Researcher: A loop arginine, with more arginines on the helices around it, marks this site on a high mobility group box domain-containing protein from Rhizophagus.

The target: MMNFQPGTDEEIVVNSTYNFNLDIEILLNTSFTPRRARHIQRLHLAYHPRPPNPFILYRKDKAVGPEFVGLKTSELSRRIADMWRNESAEVKDLFHALARMAKRRYWNTYNYH

The starting minibinder: MSAAILRFLDAIQQFQDAIDNVWPESPSAAEVRSKLRRLRSRWRAFKRSAYRTLRRLGLSSYEVDALIEEVDEELDEAEEEAS

A model of the two together, with the target as the first chain:
């Protein structure tokens, strides 16, 4: 499909030129805490888990890149945080879209009624 | 259901958001460690209050521990990362 309606999260992802290190499916399956979700369901609460943090998804993808293999965790996190702060609006929008998609996928898994 | 439980869960999400943001919001590992020390202190105080409140609402010790264990683990991991 060549033309998506602008503004959907899926269209942002499909149209992006960002080079992922990980399969996007891995990023989208970044779980919220399954134990907490089960307890919320047991308590019959209408609770909406927080979306995954876009920076955490970005870090997860960058951390497996060849330039970061073997780095001390604190230095890896510092460097990736510097990169995130300098990222384009397009890349930040991409990871925000991924975070929203992951949230919806998480809800489908743990809060089915 | 209980508004008190929902407020508790929202507060937990706020702690988790703060933990996730220490690196992008901080210019250095030293600032990250400083923020994590403050977050740990606030979390300890919150846990004591939350434990009493949720126990009064009828949750067992096991259920309360399950709800807060995730943040304990996330703080431990973040502190180790920044060490």
């Amino acid at each position: 499909m060549m033309n998506f309606q602008p503004g959907t999260d899926e269209e942002i992802v499909v149209n992006s030129t960002y080079n992922f290190n990980l399969d996007i499916e891995i990023l989208l399956n970044t779980s919220f805490t399954p134990r907490r979700a089960r307890h919320i369901q047991r308590l019959h609460l209408a609770y909406h888990p927080r979306p995954p943090n876009p920076f955490i998804l970005y870090r997860k993808d960058k951390a497996v890149g060849p330039e970061f293999v073997g780095l001390k965790t604190s230095e890896l996190s510092r460097r990736i945080a510097d990169m995130w702060r300098n990222e384009s609006a397009e890349v930040k929008d991409l990871f925000h879209a991924l975070a929203r998609m992951a949230k919806r996928r998480y809800w489908n898994t743990y809060n089915y009624h | 259901m209980s508004a008190a439980i929902l407020r508790f869960l929202d507060a937990i999400q706020q702690f988790q958001d703060a933990i996730d943001n220490v690196w992008p919001e901080s210019p250095s590992a030293a600032e990250v460690r400083s923020k994590l020390r403050r977050l740990r202190s606030r979390w300890r105080a919150f846990k004591r209050s939350a434990y009493r409140t949720l126990r009064r609402l009828g949750l067992s010790s096991y259920e309360v521990d399950a709800l807060i264990e995730e943040v304990d683990e996330e703080l431990d991991e973040a502190e180790e990362e920044a060490s």

Modeller: Structures and binding effects here are all computed, not measured. Substituted residues are the binder's, and their partners are the target's. Binder positions 5 to 23 lie in its first helix, and 63 to 82 in its third. Each design is compared with the parent, the best so far, which only an improvement replaces.

Researcher: Take leucine in place of Gln16, glutamate of Asp20, isoleucine of Leu67 and asparagine of Glu70. Gln16 and Asp20 bond to Arg50, Glu70 to Arg36, and Leu67 grazes His39. Would grip suffer?

Modeller: Yes, predicted grip weakens sharply, with no reliable pose. Leucine cannot hydrogen-bond through its side chain and asparagine lacks charge, which may leave both arginines underserved.

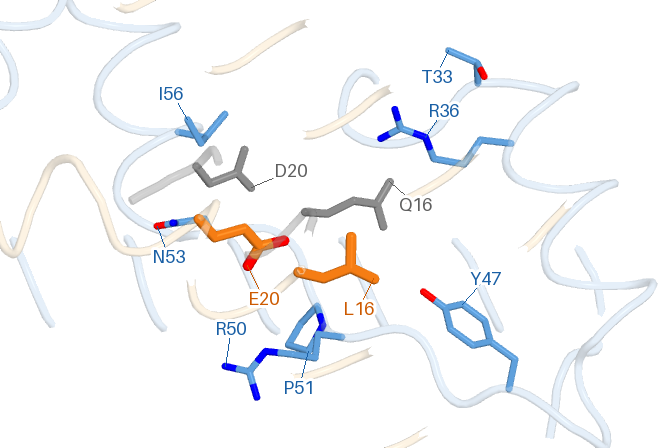
Glutamate in place of Asp20 and leucine of Gln16 near Arg36 and Arg50, with old side chains gray, new ones orange and target residues blue. These views use one predicted model apiece and draw its polar contacts as dashes; the text counts only contacts that most of the models share.

Researcher: Predict engagement with isoleucine in place of Leu9, histidine of Glu69 and proline of Glu81. Leu9 lies against Tyr47; the glutamates pair with Arg35 and Arg59.

Modeller: Probably much weaker, with placement uncertain. Two acids disappear, and proline may distort the helix end.

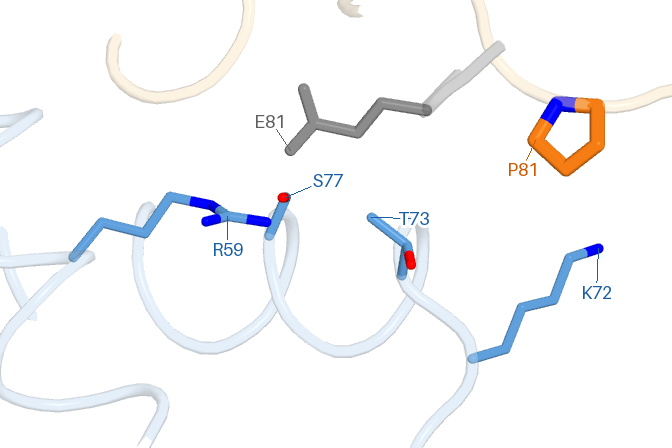
Proline in place of Glu81, overlaid on the parent's pose near Arg59 and Ser77.

Researcher: How is recognition with phenylalanine in place of Gln13, aspartate of Glu73 and threonine of Ser83? Gln13 hydrogen-bonds to Tyr47 and His48, Glu73 pairs with Arg35, and Ser83 brushes Lys72.

Modeller: Predicted recognition suffers badly, and no dependable pose emerges. Phenylalanine cannot reproduce those hydrogen bonds, which may contribute.

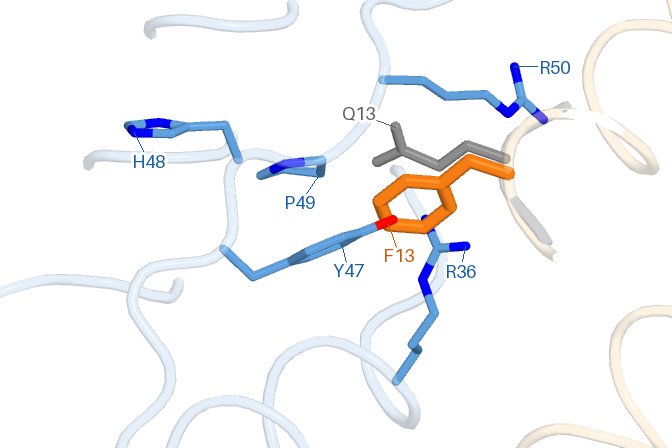
Phenylalanine in place of Gln13, overlaid on the parent's pose near Tyr47 and His48.

Researcher: Classify isoleucine in place of Asn21, asparagine of Pro24, leucine of Glu69 and serine of Glu74. The originals meet Asn53, Phe55, Arg35 and, faintly, Arg50, respectively.

Modeller: Strongly detrimental to predicted affinity; the docking is unresolved. Perhaps losing Asn21's hydrogen bond and the loop proline's packing together costs too much.

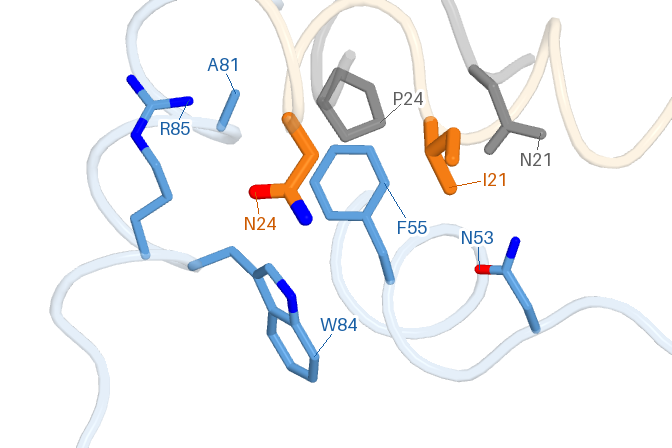
Asparagine in place of Pro24 and isoleucine of Asn21, near Asn53 and Phe55.

Researcher: Would leucine in place of Gln13, arginine of Gln16, aspartate of Glu69 and asparagine of Ser83 hurt? Both glutamines touch Arg50, Glu69 pairs with Arg35, and Ser83 is peripheral.

Modeller: Yes, modelled binding falls steeply, without a trustworthy pose. The new arginine may repel the target's own.

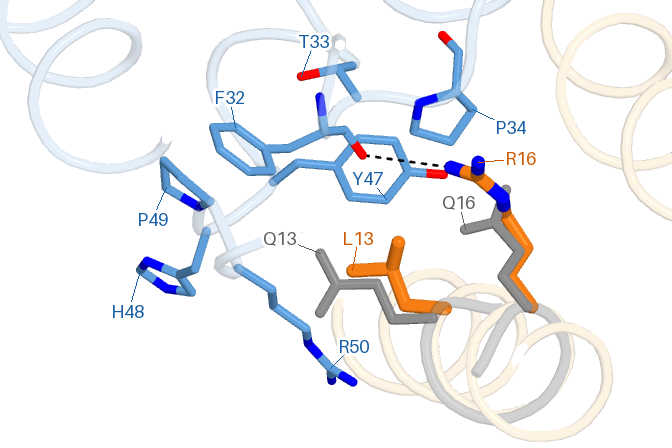
Leucine in place of Gln13 and arginine of Gln16, near Tyr47 and Arg50.

Researcher: Predict aspartate in place of Gln13, histidine of Gln16, arginine of Pro27 and glutamine of Glu70. Gln13 bonds to Tyr47, Gln16 and Glu70 to Arg36; loop residue Pro27 has no steady partner.

Modeller: Probably weaker engagement. Positions 13 and 16 lose steady contact, Arg27 skims Arg78 and Arg85, and Gln70 only grazes Phe32 and Pro34. The lost polar bonds plausibly explain it.

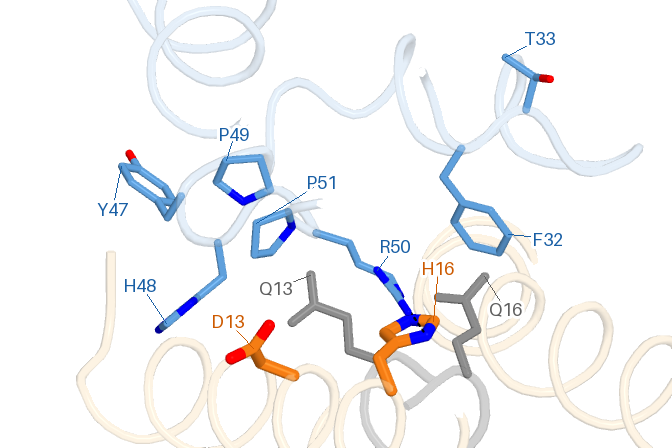
Aspartate in place of Gln13 and histidine of Gln16, near Tyr47 and Arg50.

Researcher: I wonder about isoleucine in place of Met1, serine of Gln13, serine of Asp17 and glutamine of Leu67. Gln13 and Asp17 engage Arg50; the others touch only lightly.

Modeller: Predicted recognition deteriorates greatly, leaving no credible pose. Short, neutral serines may serve Arg50 poorly.

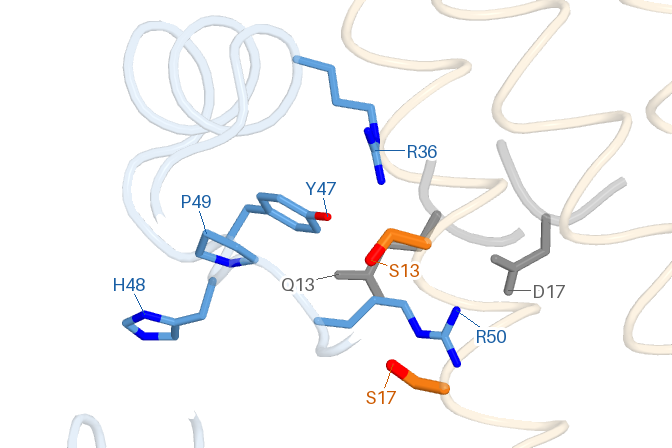
Serine in place of both Gln13 and Asp17, near Tyr47 and Arg50.

Researcher: How would you class asparagine in place of Leu6, arginine of Glu69 and aspartate of Glu70? The originals contact Leu45, Arg35 and Arg36, respectively.

Modeller: Neutral for predicted affinity, so the parent stays. Asn6 brushes Ala46 and Arg69 finds no steady partner, while Asp70 keeps the Arg36 salt bridge. Glu69's bridge seems dispensable.

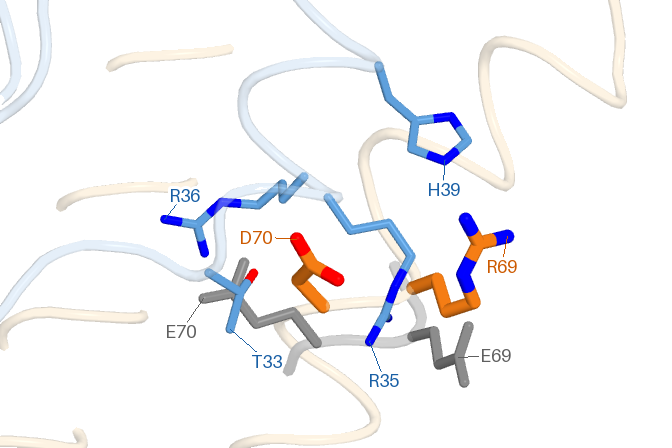
Aspartate in place of Glu70 and arginine of Glu69, near Arg35 and Arg36.

Researcher: Would leucine in place of Gln16, methionine of Leu67, tyrosine of Glu69 and glutamate of Ala82 hurt? Gln16 and Glu69 bond to arginines; the others sit at the fringe.

Modeller: Yes, expected grip is far weaker and the pose uncertain. Removing Gln16's hydrogen bonds is one suspect.

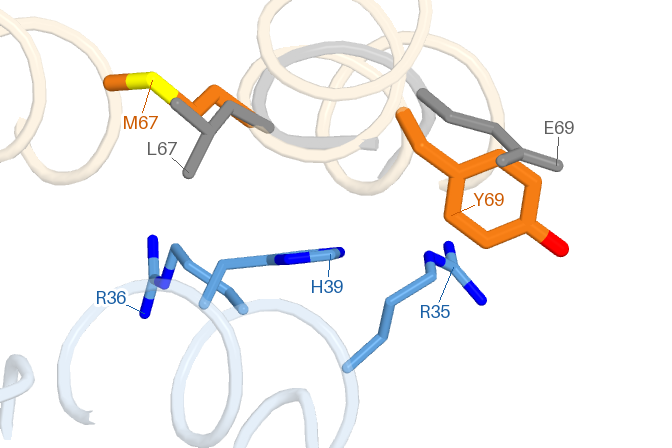
Tyrosine in place of Glu69 and methionine of Leu67, overlaid on the parent's pose near Arg35 and His39.

Researcher: Predict alanine in place of Gln16, phenylalanine of Asp20, tyrosine of Leu59 and aspartate of Glu73. Gln16 and Asp20 hold Arg50, loop residue Leu59 skims Leu43, and Glu73 pairs with Arg35.

Modeller: Probably much weaker engagement. Phe20 rests against Ile56, Tyr59 against Leu43, and Asp73 retains Arg35, but Ala16 loses contact. Added packing apparently cannot replace the bonds to Arg50.

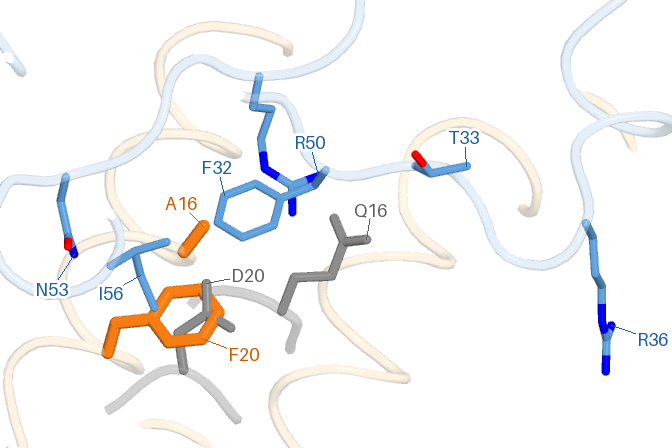
Phenylalanine in place of Asp20 and alanine of Gln16, near Arg50 and Ile56.

Researcher: What about valine in place of Ile5, valine of Gln16, phenylalanine of Asn21 and isoleucine of Ser26? The originals meet Leu45, Arg50, Asn53 and Arg85, respectively.

Modeller: Modelled recognition suffers severely, with no settled pose. Greasy side chains probably suit these largely polar partners badly.

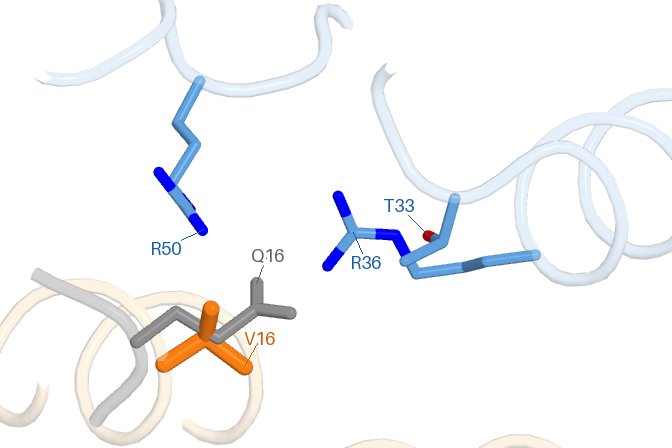
Valine in place of Gln16, overlaid on the parent's pose near Arg36 and Arg50.

Researcher: Classify leucine in place of Gln13, glutamate of Asp20, arginine of Trp23 and methionine of Leu67. Trp23 nestles among Phe55, Ser74, Ser77 and Arg78; Gln13 and Asp20 touch Arg50; Leu67 grazes Arg36.

Modeller: Highly detrimental, as predicted, and placement is unreliable. Arginine trades a broad ring for positive charge near Arg78, a likely mismatch.

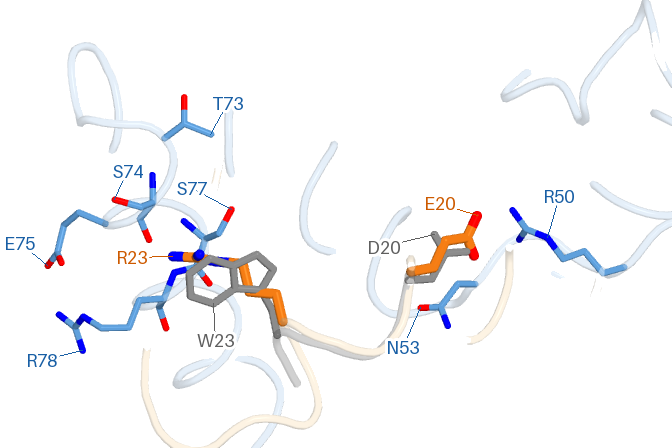
Arginine in place of Trp23 and glutamate of Asp20, overlaid on the parent's pose near Arg50 and Arg78.

Researcher: Would valine in place of Met1, threonine of Ala29 and aspartate of Glu73 hurt? Terminal Met1 skims Leu43, Ala29 in the second helix lacks steady contact, and Glu73 pairs with Arg35.

Modeller: No, predicted grip improves, making this the parent. Val1 leans on Leu45, Thr29 brushes Ser74 and Arg78, and Asp73 only grazes Arg35. Valine's hydrophobic contact may help, but no substitution is isolated.

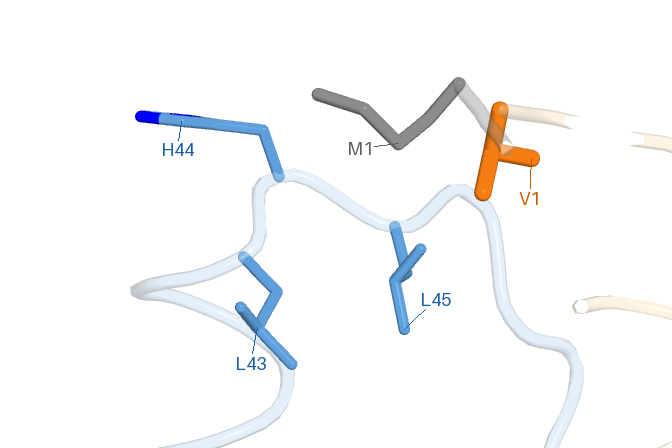
Valine in place of Met1, near Leu43 and Leu45.

Researcher: Predict tryptophan in place of Gln13, threonine of Asn21, leucine of Trp23 and glutamine of Asp73. The originals touch Arg50, Asn53, Phe55 and, lightly, Arg35, respectively.

Modeller: Probably far weaker engagement. The pose shifts: Trp13 reaches Pro51 and Tyr106 and Gln73 meets Arg36, but Thr21 loses the hydrogen bond and Leu23 leaves Phe55. Leucine may be too small there.

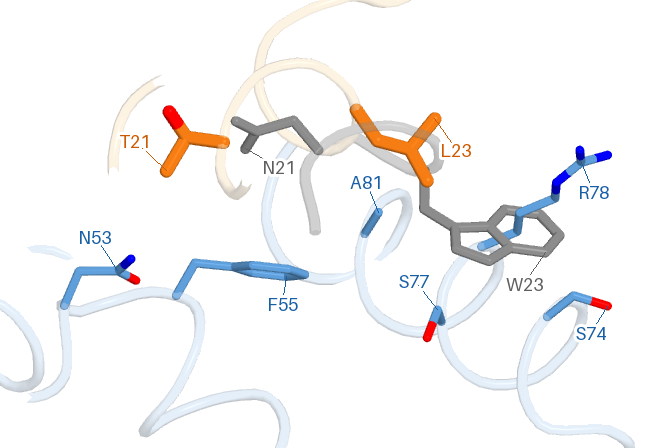
Leucine in place of Trp23 and threonine of Asn21, near Asn53, Phe55 and Arg78.

Researcher: How is recognition with isoleucine in place of Leu9, tryptophan of Gln16 and tyrosine of Pro24? The originals contact Tyr47, Arg50 and Phe55, respectively.

Modeller: Much poorer in the prediction. Ile9 keeps Tyr47 and Tyr24 adds Trp84, but the binder moves, Trp16 lies against Thr33 and Pro34, and binder Asp20 loses its Arg50 bridge. That loss may outweigh the new packing.

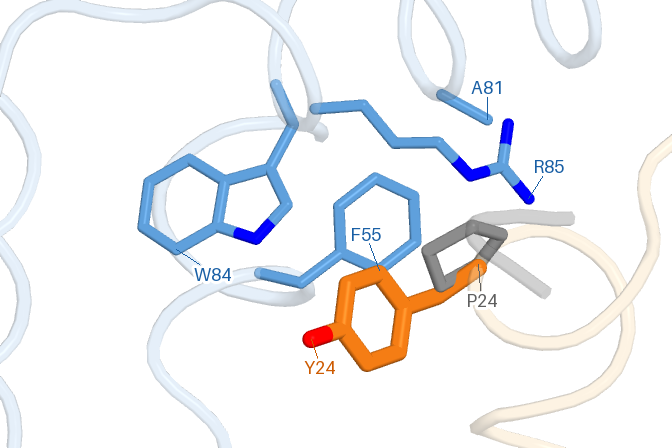
Tyrosine in place of Pro24, near Phe55 and Trp84.

Researcher: Classify histidine in place of Gln16, arginine of Pro27, arginine of Glu63 and glutamine of Glu70. Gln16 bonds to Arg36 and Arg50, Pro27 skims Arg85, Glu63 touches Leu43, and Glu70 pairs with Arg36.

Modeller: Enhancing for predicted affinity; this becomes the parent. In a shifted pose, His16 hydrogen-bonds to Arg50, Gln70 lies against Tyr47 and bonds to His48's backbone, and binder Asp73 gains His39. These bonds may offset Arg27 approaching Arg85 and Arg63 losing contact. Three of these substitutions fared worse alongside Asp13, so context evidently matters.

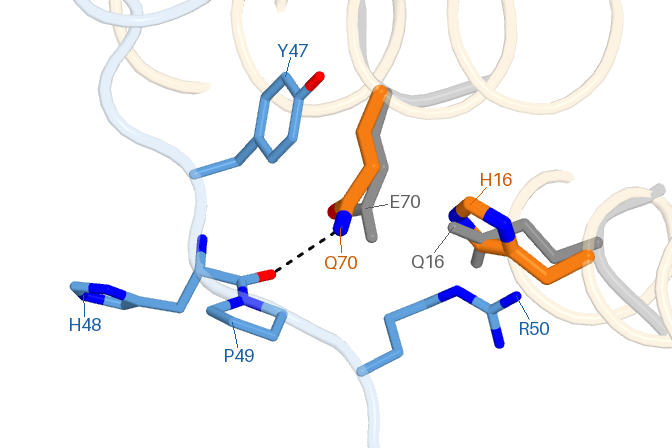
Glutamine in place of Glu70 and histidine of Gln16 near Tyr47, His48 and Arg50, with the old binder overlaid on the new pose.

Researcher: Would glutamine in place of His16, tyrosine of Pro24, isoleucine of Ala66 and threonine of Glu81 hurt? The originals meet Arg50, Phe55, Ala46 and Arg59, respectively.

Modeller: Yes, computed grip drops greatly, with no convincing pose. Threonine cannot form the Arg59 salt bridge, and isoleucine may crowd Ala46.

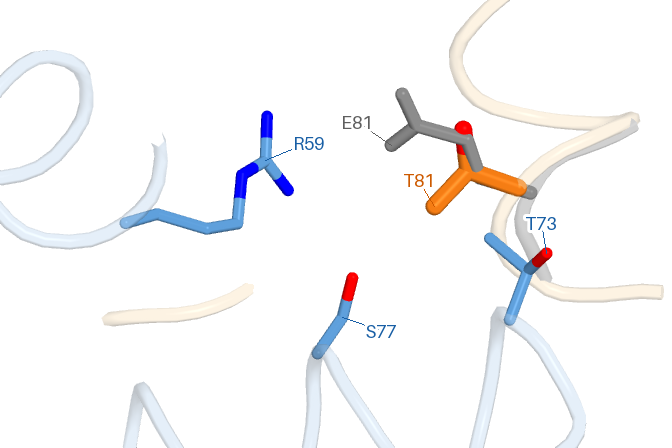
Threonine in place of Glu81, overlaid on the parent's pose near Arg59 and Thr73.

Researcher: Predict alanine in place of Asp20, glutamate of Asp73 and valine of Glu81. Asp20 pairs with Arg50 and Glu81 with Arg59; Asp73 hydrogen-bonds to Arg36, His39 and Tyr47.

Modeller: Probably much weaker engagement. The binder shifts, Ala20 touches Ile56, Val81 touches Ser74, and Glu73 turns to Arg35. That bridge seemingly cannot repay the lost polar bonds.

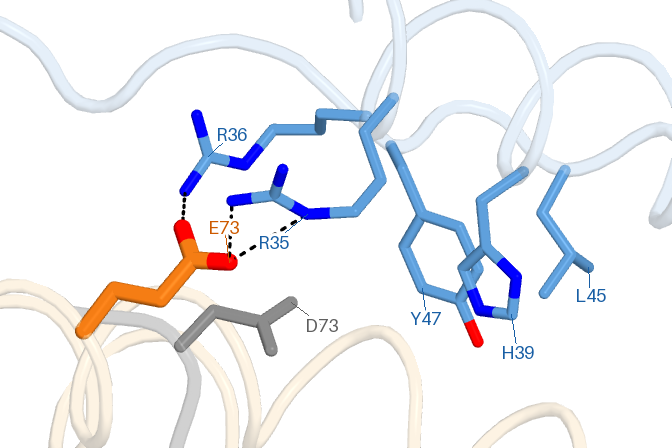
Glutamate in place of Asp73, near Arg35, His39 and Tyr47.

Researcher: I wonder about glutamate in place of Ala66, arginine of Glu77 and lysine of Ala82. Ala66 abuts Ala46, Glu77 pairs with Arg36, and Ala82 brushes Ser74.

Modeller: Predicted recognition suffers greatly, and the pose is undetermined. Reversing the charge facing Arg36 plausibly turns attraction into repulsion.

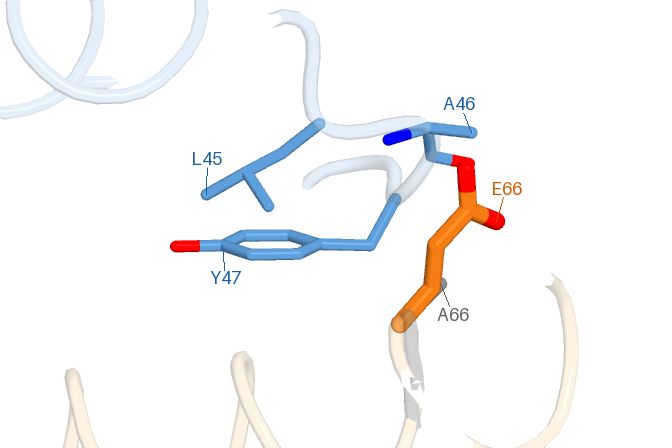
Glutamate in place of Ala66, overlaid on the parent's pose near Leu45 and Ala46.

Researcher: Which design is best overall?

Modeller: The one carrying Val1, His16, Arg27, Thr29, Arg63, Gln70 and Asp73, with a confidently modelled interface and predicted binding far better than the start's.

Its sequence: VSAAILRFLDAIQQFHDAIDNVWPESRSTAEVRSKLRRLRSRWRAFKRSAYRTLRRLGLSSYRVDALIEQVDDELDEAEEEAS

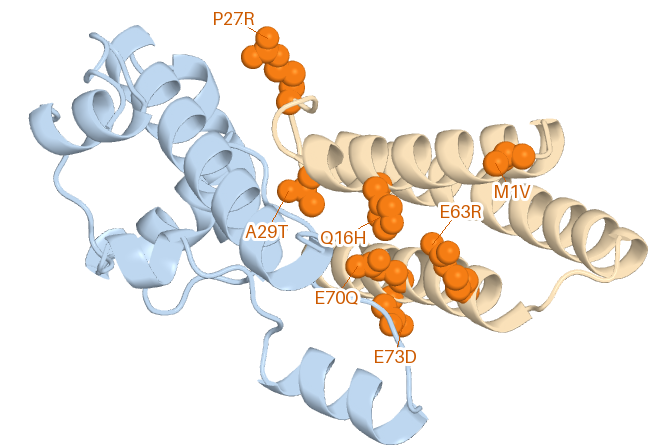
The final complex, target pale blue and binder pale orange, with side chains differing from the start as orange spheres.

Researcher: What does this target want?

Modeller: The predictions favor acids facing its arginines: binder Asp20 and Glu74 at Arg50, Glu77 at Arg36, Glu80 at Arg35 and Glu81 at Arg59. They favor hydrogen-bonding side chains at binder positions 16, 21, 70 and 73, a broad aromatic at 23 and proline at 24 against target Phe55, and probably a small residue at 66. Although these substitutions came in groups, the pattern suggests avoiding hydrophobic replacements at 16, 20 and 21, losing Trp23's ring or Glu81's charge, and positive charge directly opposite Arg36 or Arg50.